# Nanobody mutations against a DUF1307 domain-containing protein

The target is a DUF1307 domain-containing protein from Erysipelotrichaceae.

Target sequence: MKKLMVIMALCMMMVGCNSDDHEMVCTYKKDKDKGTITVRYSGDKIKQLQFDATQYIDSDLLDEVGEKDFEAYWRKNVEAYNKEGVSVDSAYDKETRMASMQIDVSLDQLKDRNYSDFYLNDNLSLKSFKKRVEDQLNYTCK

Starting nanobody, numbered sequentially rather than by an antibody scheme: EVQLVESGGGVVQPGGSLRLSCVASRIISENDPFAWYRQTPGNQRDWLATIFDEEFKYYADSVKGRFTVSRDNAKNTVYLQMNSLRPEDTALYYCRDFEDNYWGQGTLVTVSS

Here is the predicted structure of the unmutated complex.
């Protein structure tokens, strides 16, 4: 009797524990620039962030600095995020003058708790993050 | 909204120094490129310097060795240190944010005896 009730509860727990994680997608677009933040969370706690952004590089900036020097800067800038719990990728397309980055943050693996780099507070609050990226970065989150 | 406010302009004798500041009204990305320009009446704006970060700085030949651009991201501020000033450096000085393509209102520098 008790063993059967425990087995039934475990089966119900396994079925009811089929992914409690939810996803919020934030988007930004202005002219040729666009960004997407994909947030995986449970309750009010963020578990993973994925940043995807592309931006058009101003022709005055490229004329002043030079495309080779800009590309070296862009690569260095994005690579600076690379650490345990964070994976990064970058590209610059000189034909279109589009710079791109992808940054994936796994918060359970993040040893360096420098959360402000990712618009996070110490509680990893979804509500706080959503408000911050909408108010400060003009994203729309759904 | 993003606003940029330049300050630190004034009147200085030839050979003197000034430090200009450009303060953003909101937190800016530490990697947003900023530039300094100057303009005299009836002329096009002249590019002076661009900063990405402290390792990536670029200068126009006319100011190389005399001007230094820097930034303090904790204060949302970009600086232009101007040394060995000459009468021809007299101009309205602007900062520019390339991320949002904003310009400040300018700060006047006058170099005269």

Nothing here was measured in a lab: the structures are computed, and each effect was called from a structure prediction model's interface score.

## F56->Y

This mutant changed one CDR2 residue of the nanobody, F56, to tyrosine. The mutation was predicted to be tolerated, with no real difference from the baseline. Tyrosine keeps the aromatic ring and adds a hydroxyl, so it is a mild change. Neither version was placed reliably on the target, however, so no contact can be credited or blamed. The starting design remained the baseline, with F56 in place.

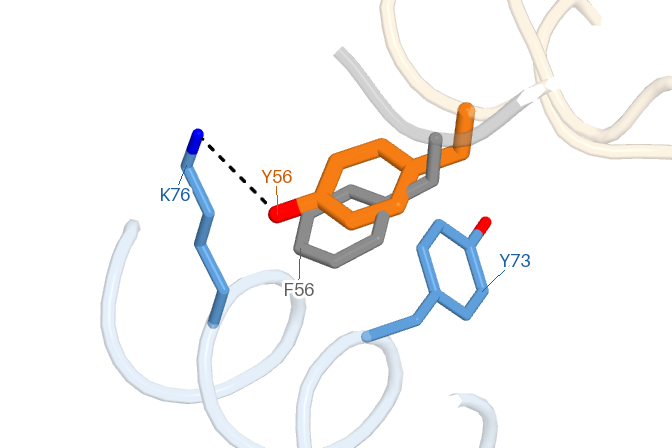
Binder mutation F56->Y, with the old side chain in gray, the new one in orange and target residues Y73 and K76 in blue. In every panel, a dashed line is a polar contact in that particular model; a bond that most other predictions lack is treated as absent in the text.

## T50->N and Y58->N

Both mutations sat in CDR2, and both put asparagine into the binder. Together they were predicted to weaken binding relative to the baseline. T50->N swaps one small polar side chain for another, while Y58->N removes a whole aromatic ring. The larger loss is at Y58, but the two were never separated here, and the model did not settle on a docked arrangement before or after. The contacts therefore leave the drop unexplained, and the baseline did not change.

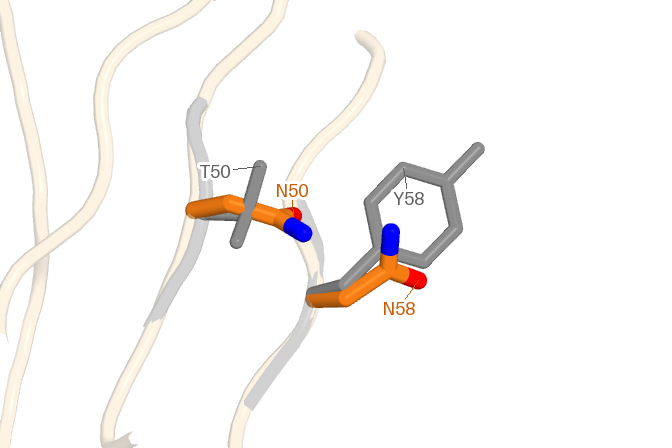
Binder mutations T50->N and Y58->N, with the old binder laid onto the new pose and no target residue close enough to be drawn.

## Y58->F and R96->G

This mutant paired a CDR2 mutation, Y58->F, with a CDR3 mutation, R96->G. The pair was predicted to be damaging. The first takes only a hydroxyl from the ring; the second deletes a long, positively charged side chain. Again the model gave no dependable placement for either version, so the result cannot be assigned to one mutation or tied to a lost contact. Both original residues stayed in the baseline.

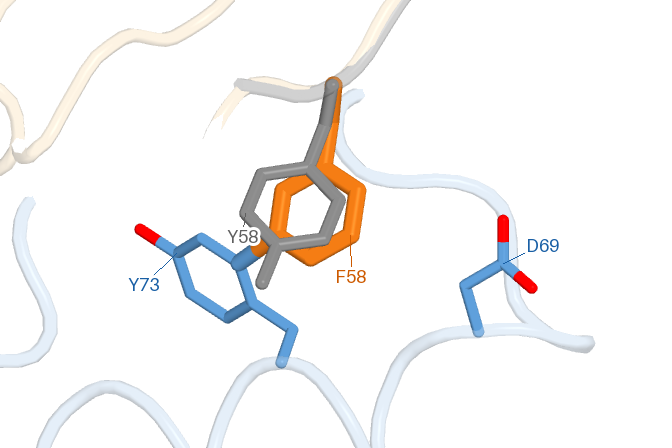
Binder mutation Y58->F, with the old binder laid onto the new pose and target residues D69 and Y73 drawn.

## I27->D and R96->G

Here R96->G came with I27->D, which put a negative charge in place of a greasy CDR1 side chain. The mutant was predicted to diminish binding compared with the baseline. R96->G had now appeared in two weaker mutants, each time with a different partner. That is suggestive, but it does not isolate R96. With no trustworthy contacts to compare, the cause stayed open, and I27 and R96 were both kept.

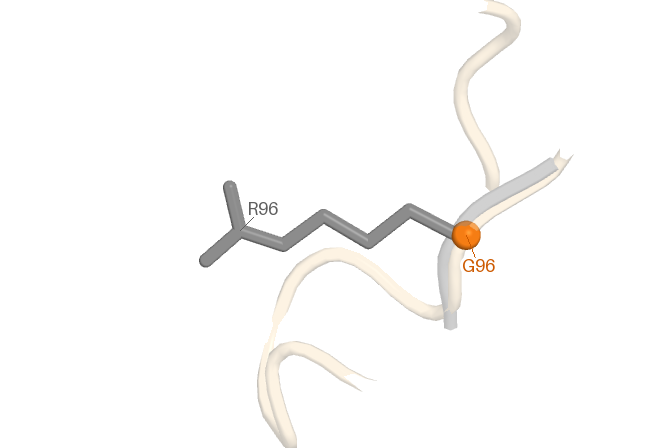
Binder mutation R96->G, with the old binder laid onto the new pose and no target residue close enough to be drawn.

## S29->Y

A single CDR1 mutation replaced the small S29 with tyrosine. It was predicted to be advantageous, and because it was made alone, the gain belongs to it. S29 had no reliably modelled contact. Y29 lightly touched Q136 and L137 of the target. The larger aromatic side chain probably helped by reaching a surface that serine could not, though such slight contact is thin evidence for the mechanism. Y29 was carried forward into the new baseline.

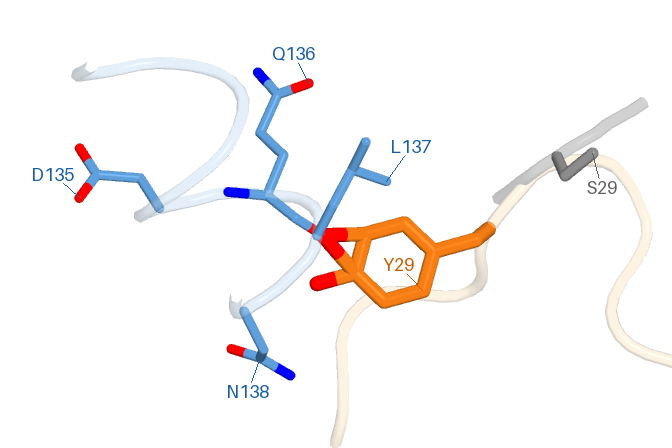
Binder mutation S29->Y, with target residues D135, Q136, L137 and N138 drawn.

## F98->S

This mutant changed only F98, in CDR3, to serine. It was predicted to weaken binding severely. In the baseline, the F98 ring lay against D58 and L61 of the target. With S98, the model no longer produced a dependable interface. Serine is small and polar, so the likely problem is the loss of the ring's contact surface, especially beside the greasy L61. F98 stayed in the baseline.

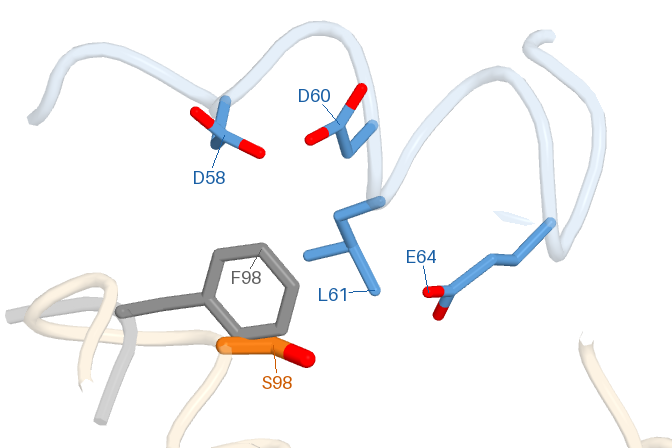
Binder mutation F98->S, with target residues D58, D60, L61 and E64 drawn.

## T50->M and F52->V

Two CDR2 residues changed together, T50 to methionine and F52 to valine. The pair was predicted to be strongly damaging. Before the change, T50 rested against V65 of the target, while F52 contacted L61, V65, F70 and Y73. Afterward no reliable interface remained. Valine is much smaller than phenylalanine and may have filled that largely greasy surface poorly, but T50->M could have contributed too. The baseline kept T50 and F52.

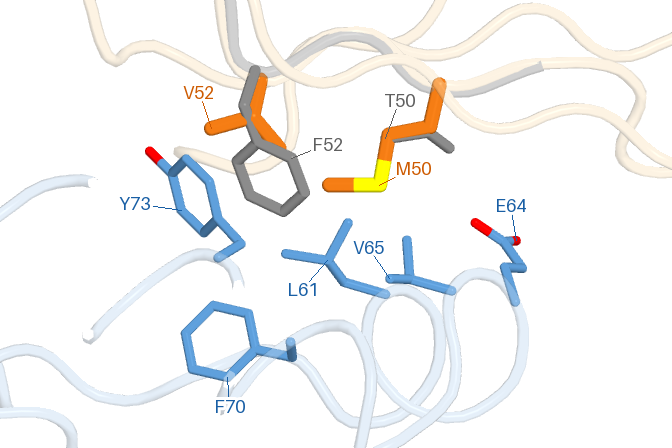
Binder mutations T50->M and F52->V, with the mutant laid onto the earlier pose and target residues L61, E64, V65, F70 and Y73 drawn.

## Y58->L and E99->I

This mutant combined Y58->L in CDR2 with E99->I in CDR3. It was predicted to diminish binding by a wide margin. Y58 had contacted V65 and D69 of the target. E99 had been near D33, an unfavorable pairing of two negative charges. Isoleucine removes that clash of charge, yet the mutant still lost its dependable placement. Losing the tyrosine may have outweighed any relief at E99, though the pair cannot prove it. Neither mutation was kept.

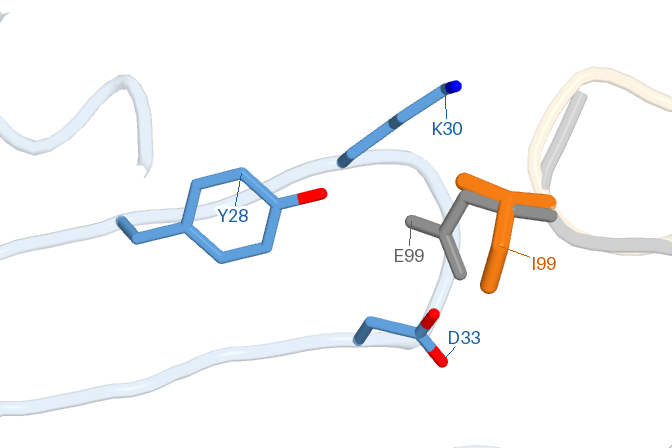
Binder mutation E99->I, with the mutant laid onto the earlier pose and target residues Y28, K30 and D33 drawn.

## F56->W and F98->H

Here F56 in CDR2 became tryptophan and F98 in CDR3 became histidine. The pair was predicted to boost binding. F56 had contacted Y73 and K76; W56 kept both and added D69 and A72. H98 still lay against L61, moved from D58 to D60, and gained a hydrogen bond to E64. New hydrogen bonds also ran from N31 to Y73 and from W47 and T50 to E64, while Y37 lost its packing against E64. A larger ring at 56 and a polar ring at 98 plausibly both helped, but their shares are unknown. W56 and H98 joined the baseline.

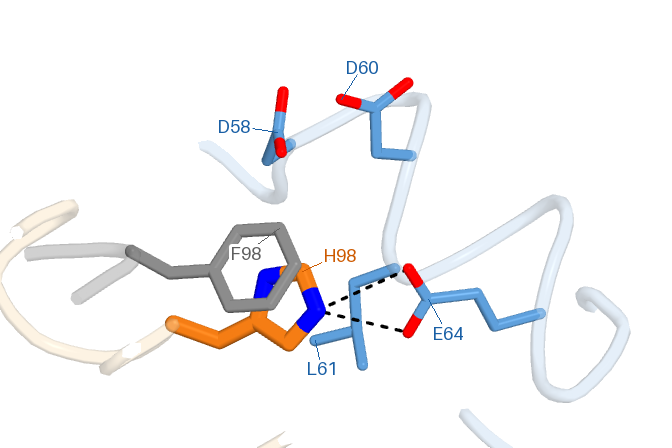
Binder mutation F98->H, with target residues D58, D60, L61 and E64 drawn.

## F52->L and D100->E

This mutant changed F52 in CDR2 to leucine and D100 in CDR3 to glutamate. Together the mutations were predicted to be advantageous. L52 held on to V65 and Y73, gave up L61 and F70, and gained a hydrogen bond from its backbone to Y73. D100 had no steady partner, whereas E100 came just within reach of K30. Elsewhere, D53 formed a salt bridge with K76, but N31 lost hydrogen bonds to Y73 and N77, and W47 lost one to E64. With gains and losses mixed, the contacts do not say which mutation mattered more. L52 and E100 were carried forward.

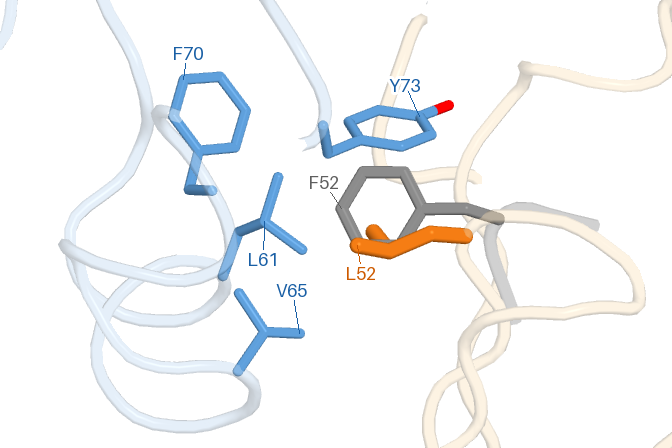
Binder mutation F52->L, with target residues L61, V65, F70 and Y73 drawn.

## H98->N

Only H98, in CDR3, changed here, to asparagine. The mutation was predicted to weaken binding. N98 preserved the hydrogen bond to E64 but lost the packing against D60 and L61. T50 gained contact with E64, which did not make up the difference. Since the polar contact survived, the missing ring surface is the likelier cause, in line with the earlier loss when serine replaced F98. H98 remained in the baseline.

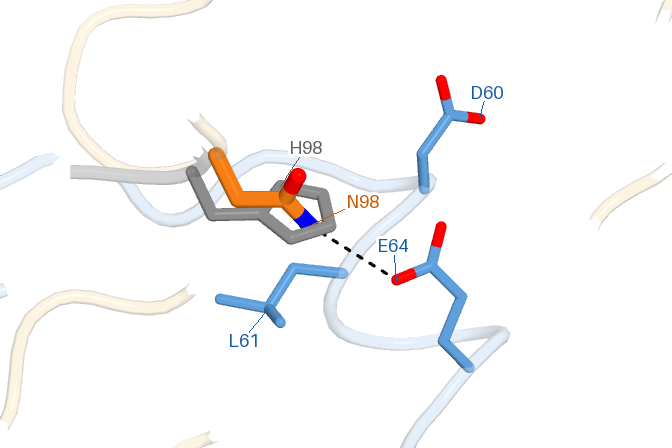
Binder mutation H98->N, with target residues D60, L61 and E64 drawn.

## A35->V and R96->I

A35, in CDR1, became valine, and R96, in CDR3, became isoleucine. The mutant was predicted to be heavily damaging. A35 had made only slight contact with E64. R96 had formed salt bridges with D58 and D60, and both interactions disappeared along with the reliable placement. Isoleucine carries no charge to pair with those acidic residues, which probably accounts for part of the fall. A35->V might also have hurt, so the pair leaves some doubt. The baseline kept A35 and R96.

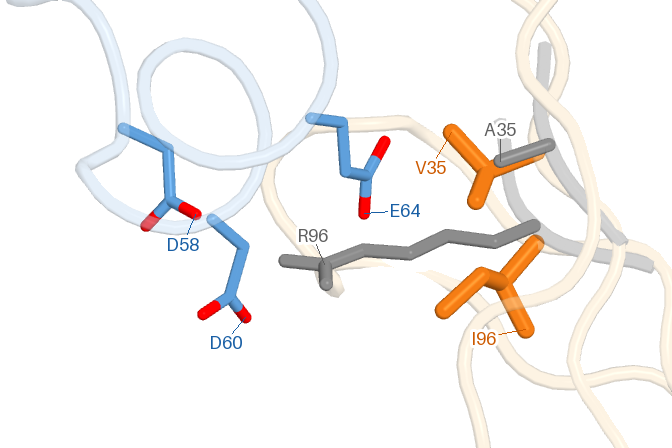
Binder mutations A35->V and R96->I, with the mutant laid onto the earlier pose and target residues D58, D60 and E64 drawn.

## N31->G and E100->D

This mutant trimmed N31 in CDR1 to glycine and returned E100 in CDR3 to aspartate. The combination was predicted to be tolerated, scoring close to the baseline. N31 had contacted Y73 and N77 and made a backbone hydrogen bond to Y73; G31 only grazed M1 and Y73. Meanwhile, D100 formed a salt bridge with K3 in place of E100's weak contact with K30. The new charge pair may have offset the lost CDR1 contacts. Neither mutation was adopted.

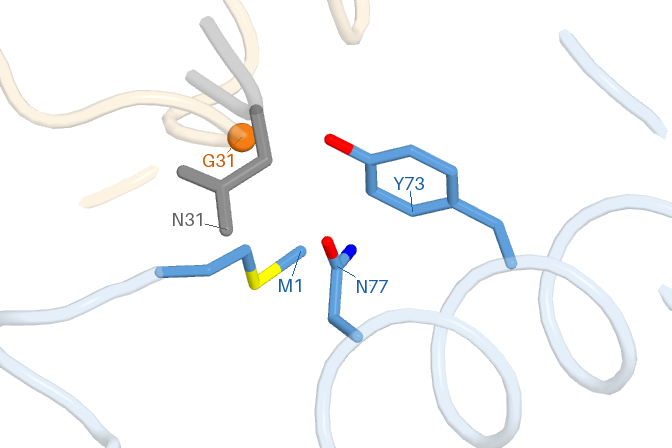
Binder mutation N31->G, with target residues M1, Y73 and N77 drawn.

## P33->N and E99->R

P33 in CDR1 became asparagine, and E99 in CDR3 became arginine. The pair was predicted to strengthen binding. N33 kept the contact with L61 and added a hydrogen bond to Y73. E99 had only brushed Q55, whereas R99 packed against Q55 and formed a salt bridge with D33. L52 and W56 regained contact with L61 and A72, and the backbone bond to Y73 shifted from N31 and L52 to E30. Reversing the charge opposite D33 is a reasonable explanation, but N33 may share the credit. N33 and R99 entered the baseline.

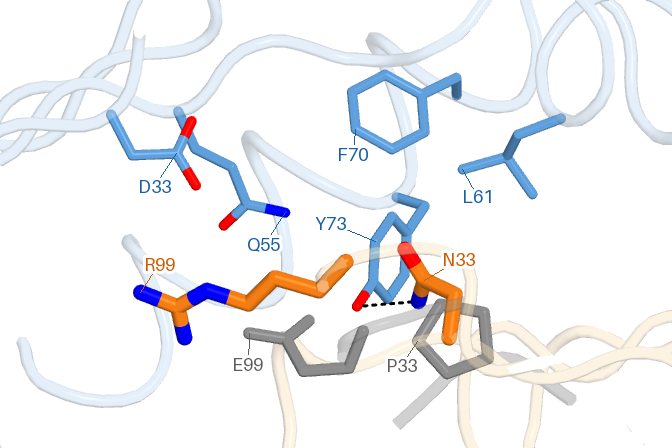
Binder mutations P33->N and E99->R, with target residues D33, Q55, L61, F70 and Y73 drawn.

## Y58->P and R99->W

This mutant changed Y58 in CDR2 to proline and R99 in CDR3 to tryptophan. It was predicted to be severely damaging. P58 still touched V65 but lost both the packing and the hydrogen bond to D69. W99 lay against Q55 and I57 but could not replace R99's salt bridge with D33. T50 also lost V65, and L52 lost L61. Loss of polar and charged partners on the target's acidic residues fits the drop, with the split between mutations unknown. Y58 and R99 were retained.

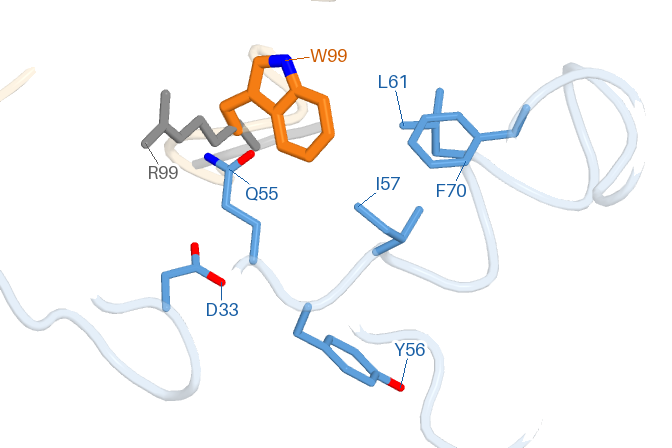
Binder mutation R99->W, with target residues D33, Q55, Y56, I57, L61 and F70 drawn.

## L52->I and D53->K

Two neighboring CDR2 residues changed, L52 to isoleucine and D53 to lysine. The pair was predicted to diminish binding greatly. L52 had packed on L61, V65 and Y73; I52 barely met L61. D53 had contacted Y73 and hydrogen-bonded to N77, but K53 only skimmed Y81 and M101. The whole placement shifted, costing N33 its contacts with L61 and Y73 while Y29 gained some around Q136. The reversed charge at D53 may have disturbed the site, but L52->I was changed too. The baseline was unchanged.

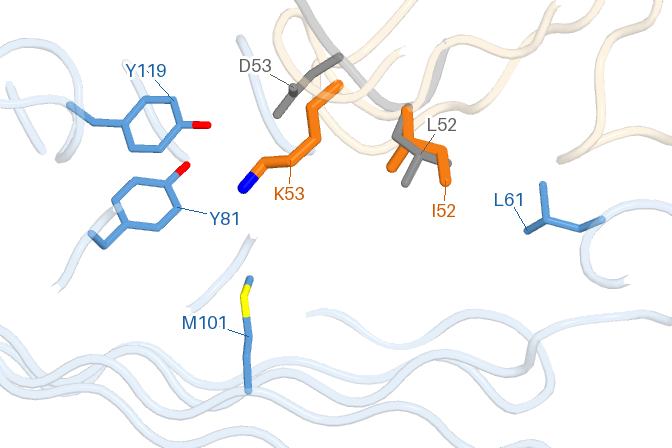
Binder mutations L52->I and D53->K, with the old binder laid onto the new pose and target residues L61, Y81, M101 and Y119 drawn.

## L52->D and R96->N

Here L52 in CDR2 became aspartate and R96 in CDR3 became asparagine. The mutant was predicted to be strongly damaging. L52 had packed against L61, V65 and Y73, and R96 had held a salt bridge with D60. The mutant had no dependable interface. A negative charge suits the greasy L61 and V65 poorly, and asparagine cannot supply arginine's charge, so either mutation could plausibly have done harm. L52 and R96 both stayed.

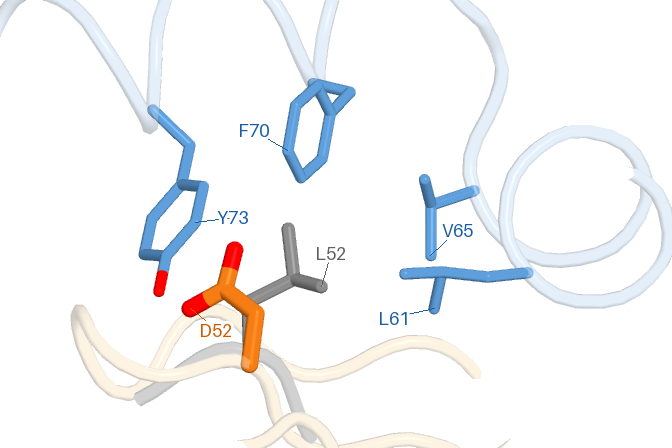
Binder mutation L52->D, with the mutant laid onto the earlier pose and target residues L61, V65, F70 and Y73 drawn.

## D53->N and W56->H

This mutant changed D53 to asparagine and W56 to histidine, both in CDR2. The pair was predicted to be tolerated, about level with the baseline. N53 still packed on Y73 but lost the hydrogen bond to N77. H56 also kept Y73 while giving up D69 and A72, and Y58 lost its hydrogen bond to D69. The retained contacts with Y73 may have been enough to hold the prediction steady. Neither mutation was carried forward.

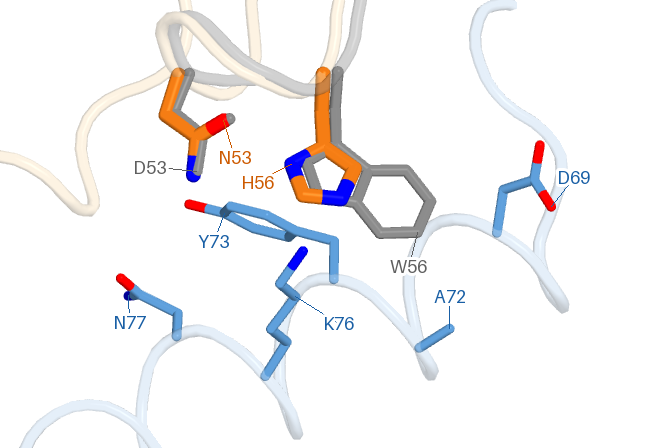
Binder mutations D53->N and W56->H, with target residues D69, A72, Y73, K76 and N77 drawn.

## The final design

The best design was therefore the baseline set by P33->N and E99->R. It carries Y29, N33, L52, W56, H98, R99 and E100 in place of the original residues. It was predicted to bind far better than the start, through an interface modelled with moderate confidence.

Final nanobody: EVQLVESGGGVVQPGGSLRLSCVASRIIYENDNFAWYRQTPGNQRDWLATILDEEWKYYADSVKGRFTVSRDNAKNTVYLQMNSLRPEDTALYYCRDHRENYWGQGTLVTVSS

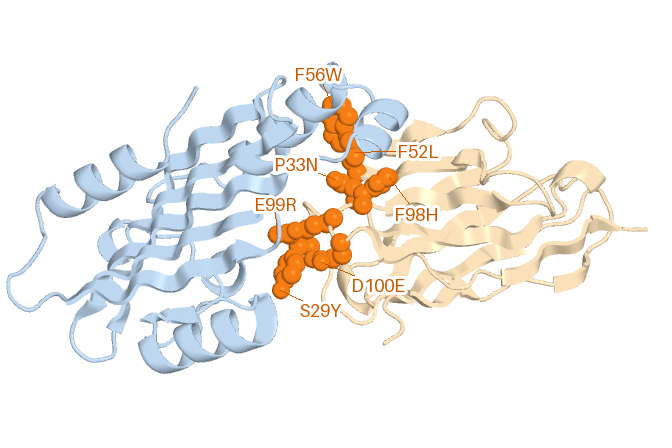
The whole final complex, with the target in pale blue, the binder in pale orange and the side chains that differ from the start as orange spheres.

## What this target wants from a binder

The predictions favor a greasy CDR2 center facing L61, V65 and Y73 of the target. Leucine at binder position 52 did this best. Valine, isoleucine and aspartate all appeared in much weaker mutants, though always beside another mutation. Position 56 was more forgiving: tryptophan made the broadest contact, but tyrosine and histidine were also tolerated in their respective backgrounds.

Position 98 has the clearest lesson. It favors a ring, and histidine can add a polar contact with E64 or D58. Serine and asparagine, each tested alone, were both predicted to be worse. Tyrosine at position 29 also gained support on its own, near Q136 and L137.

The target's acidic residues favor positive charge from CDR3. R96 pairs with D60, and every mutant that lost it fell, though never as a lone change. R99 pairs with D33, and the mutant that brought it in improved alongside N33, which bonds to Y73. On the other side, E55 pairs with K76 and E100 with K30, although aspartate at 100 was also tolerated.

Y58 is worth keeping, since all four mutants that replaced it were predicted to be worse, again always with a partner mutation. Its hydrogen bond to D69 may matter less than its packing, because that bond was lost in a tolerated mutant. The main things to avoid are a small side chain at 98, a charge or a poorly fitting side chain at 52, and the loss of positive charge at 96 or 99.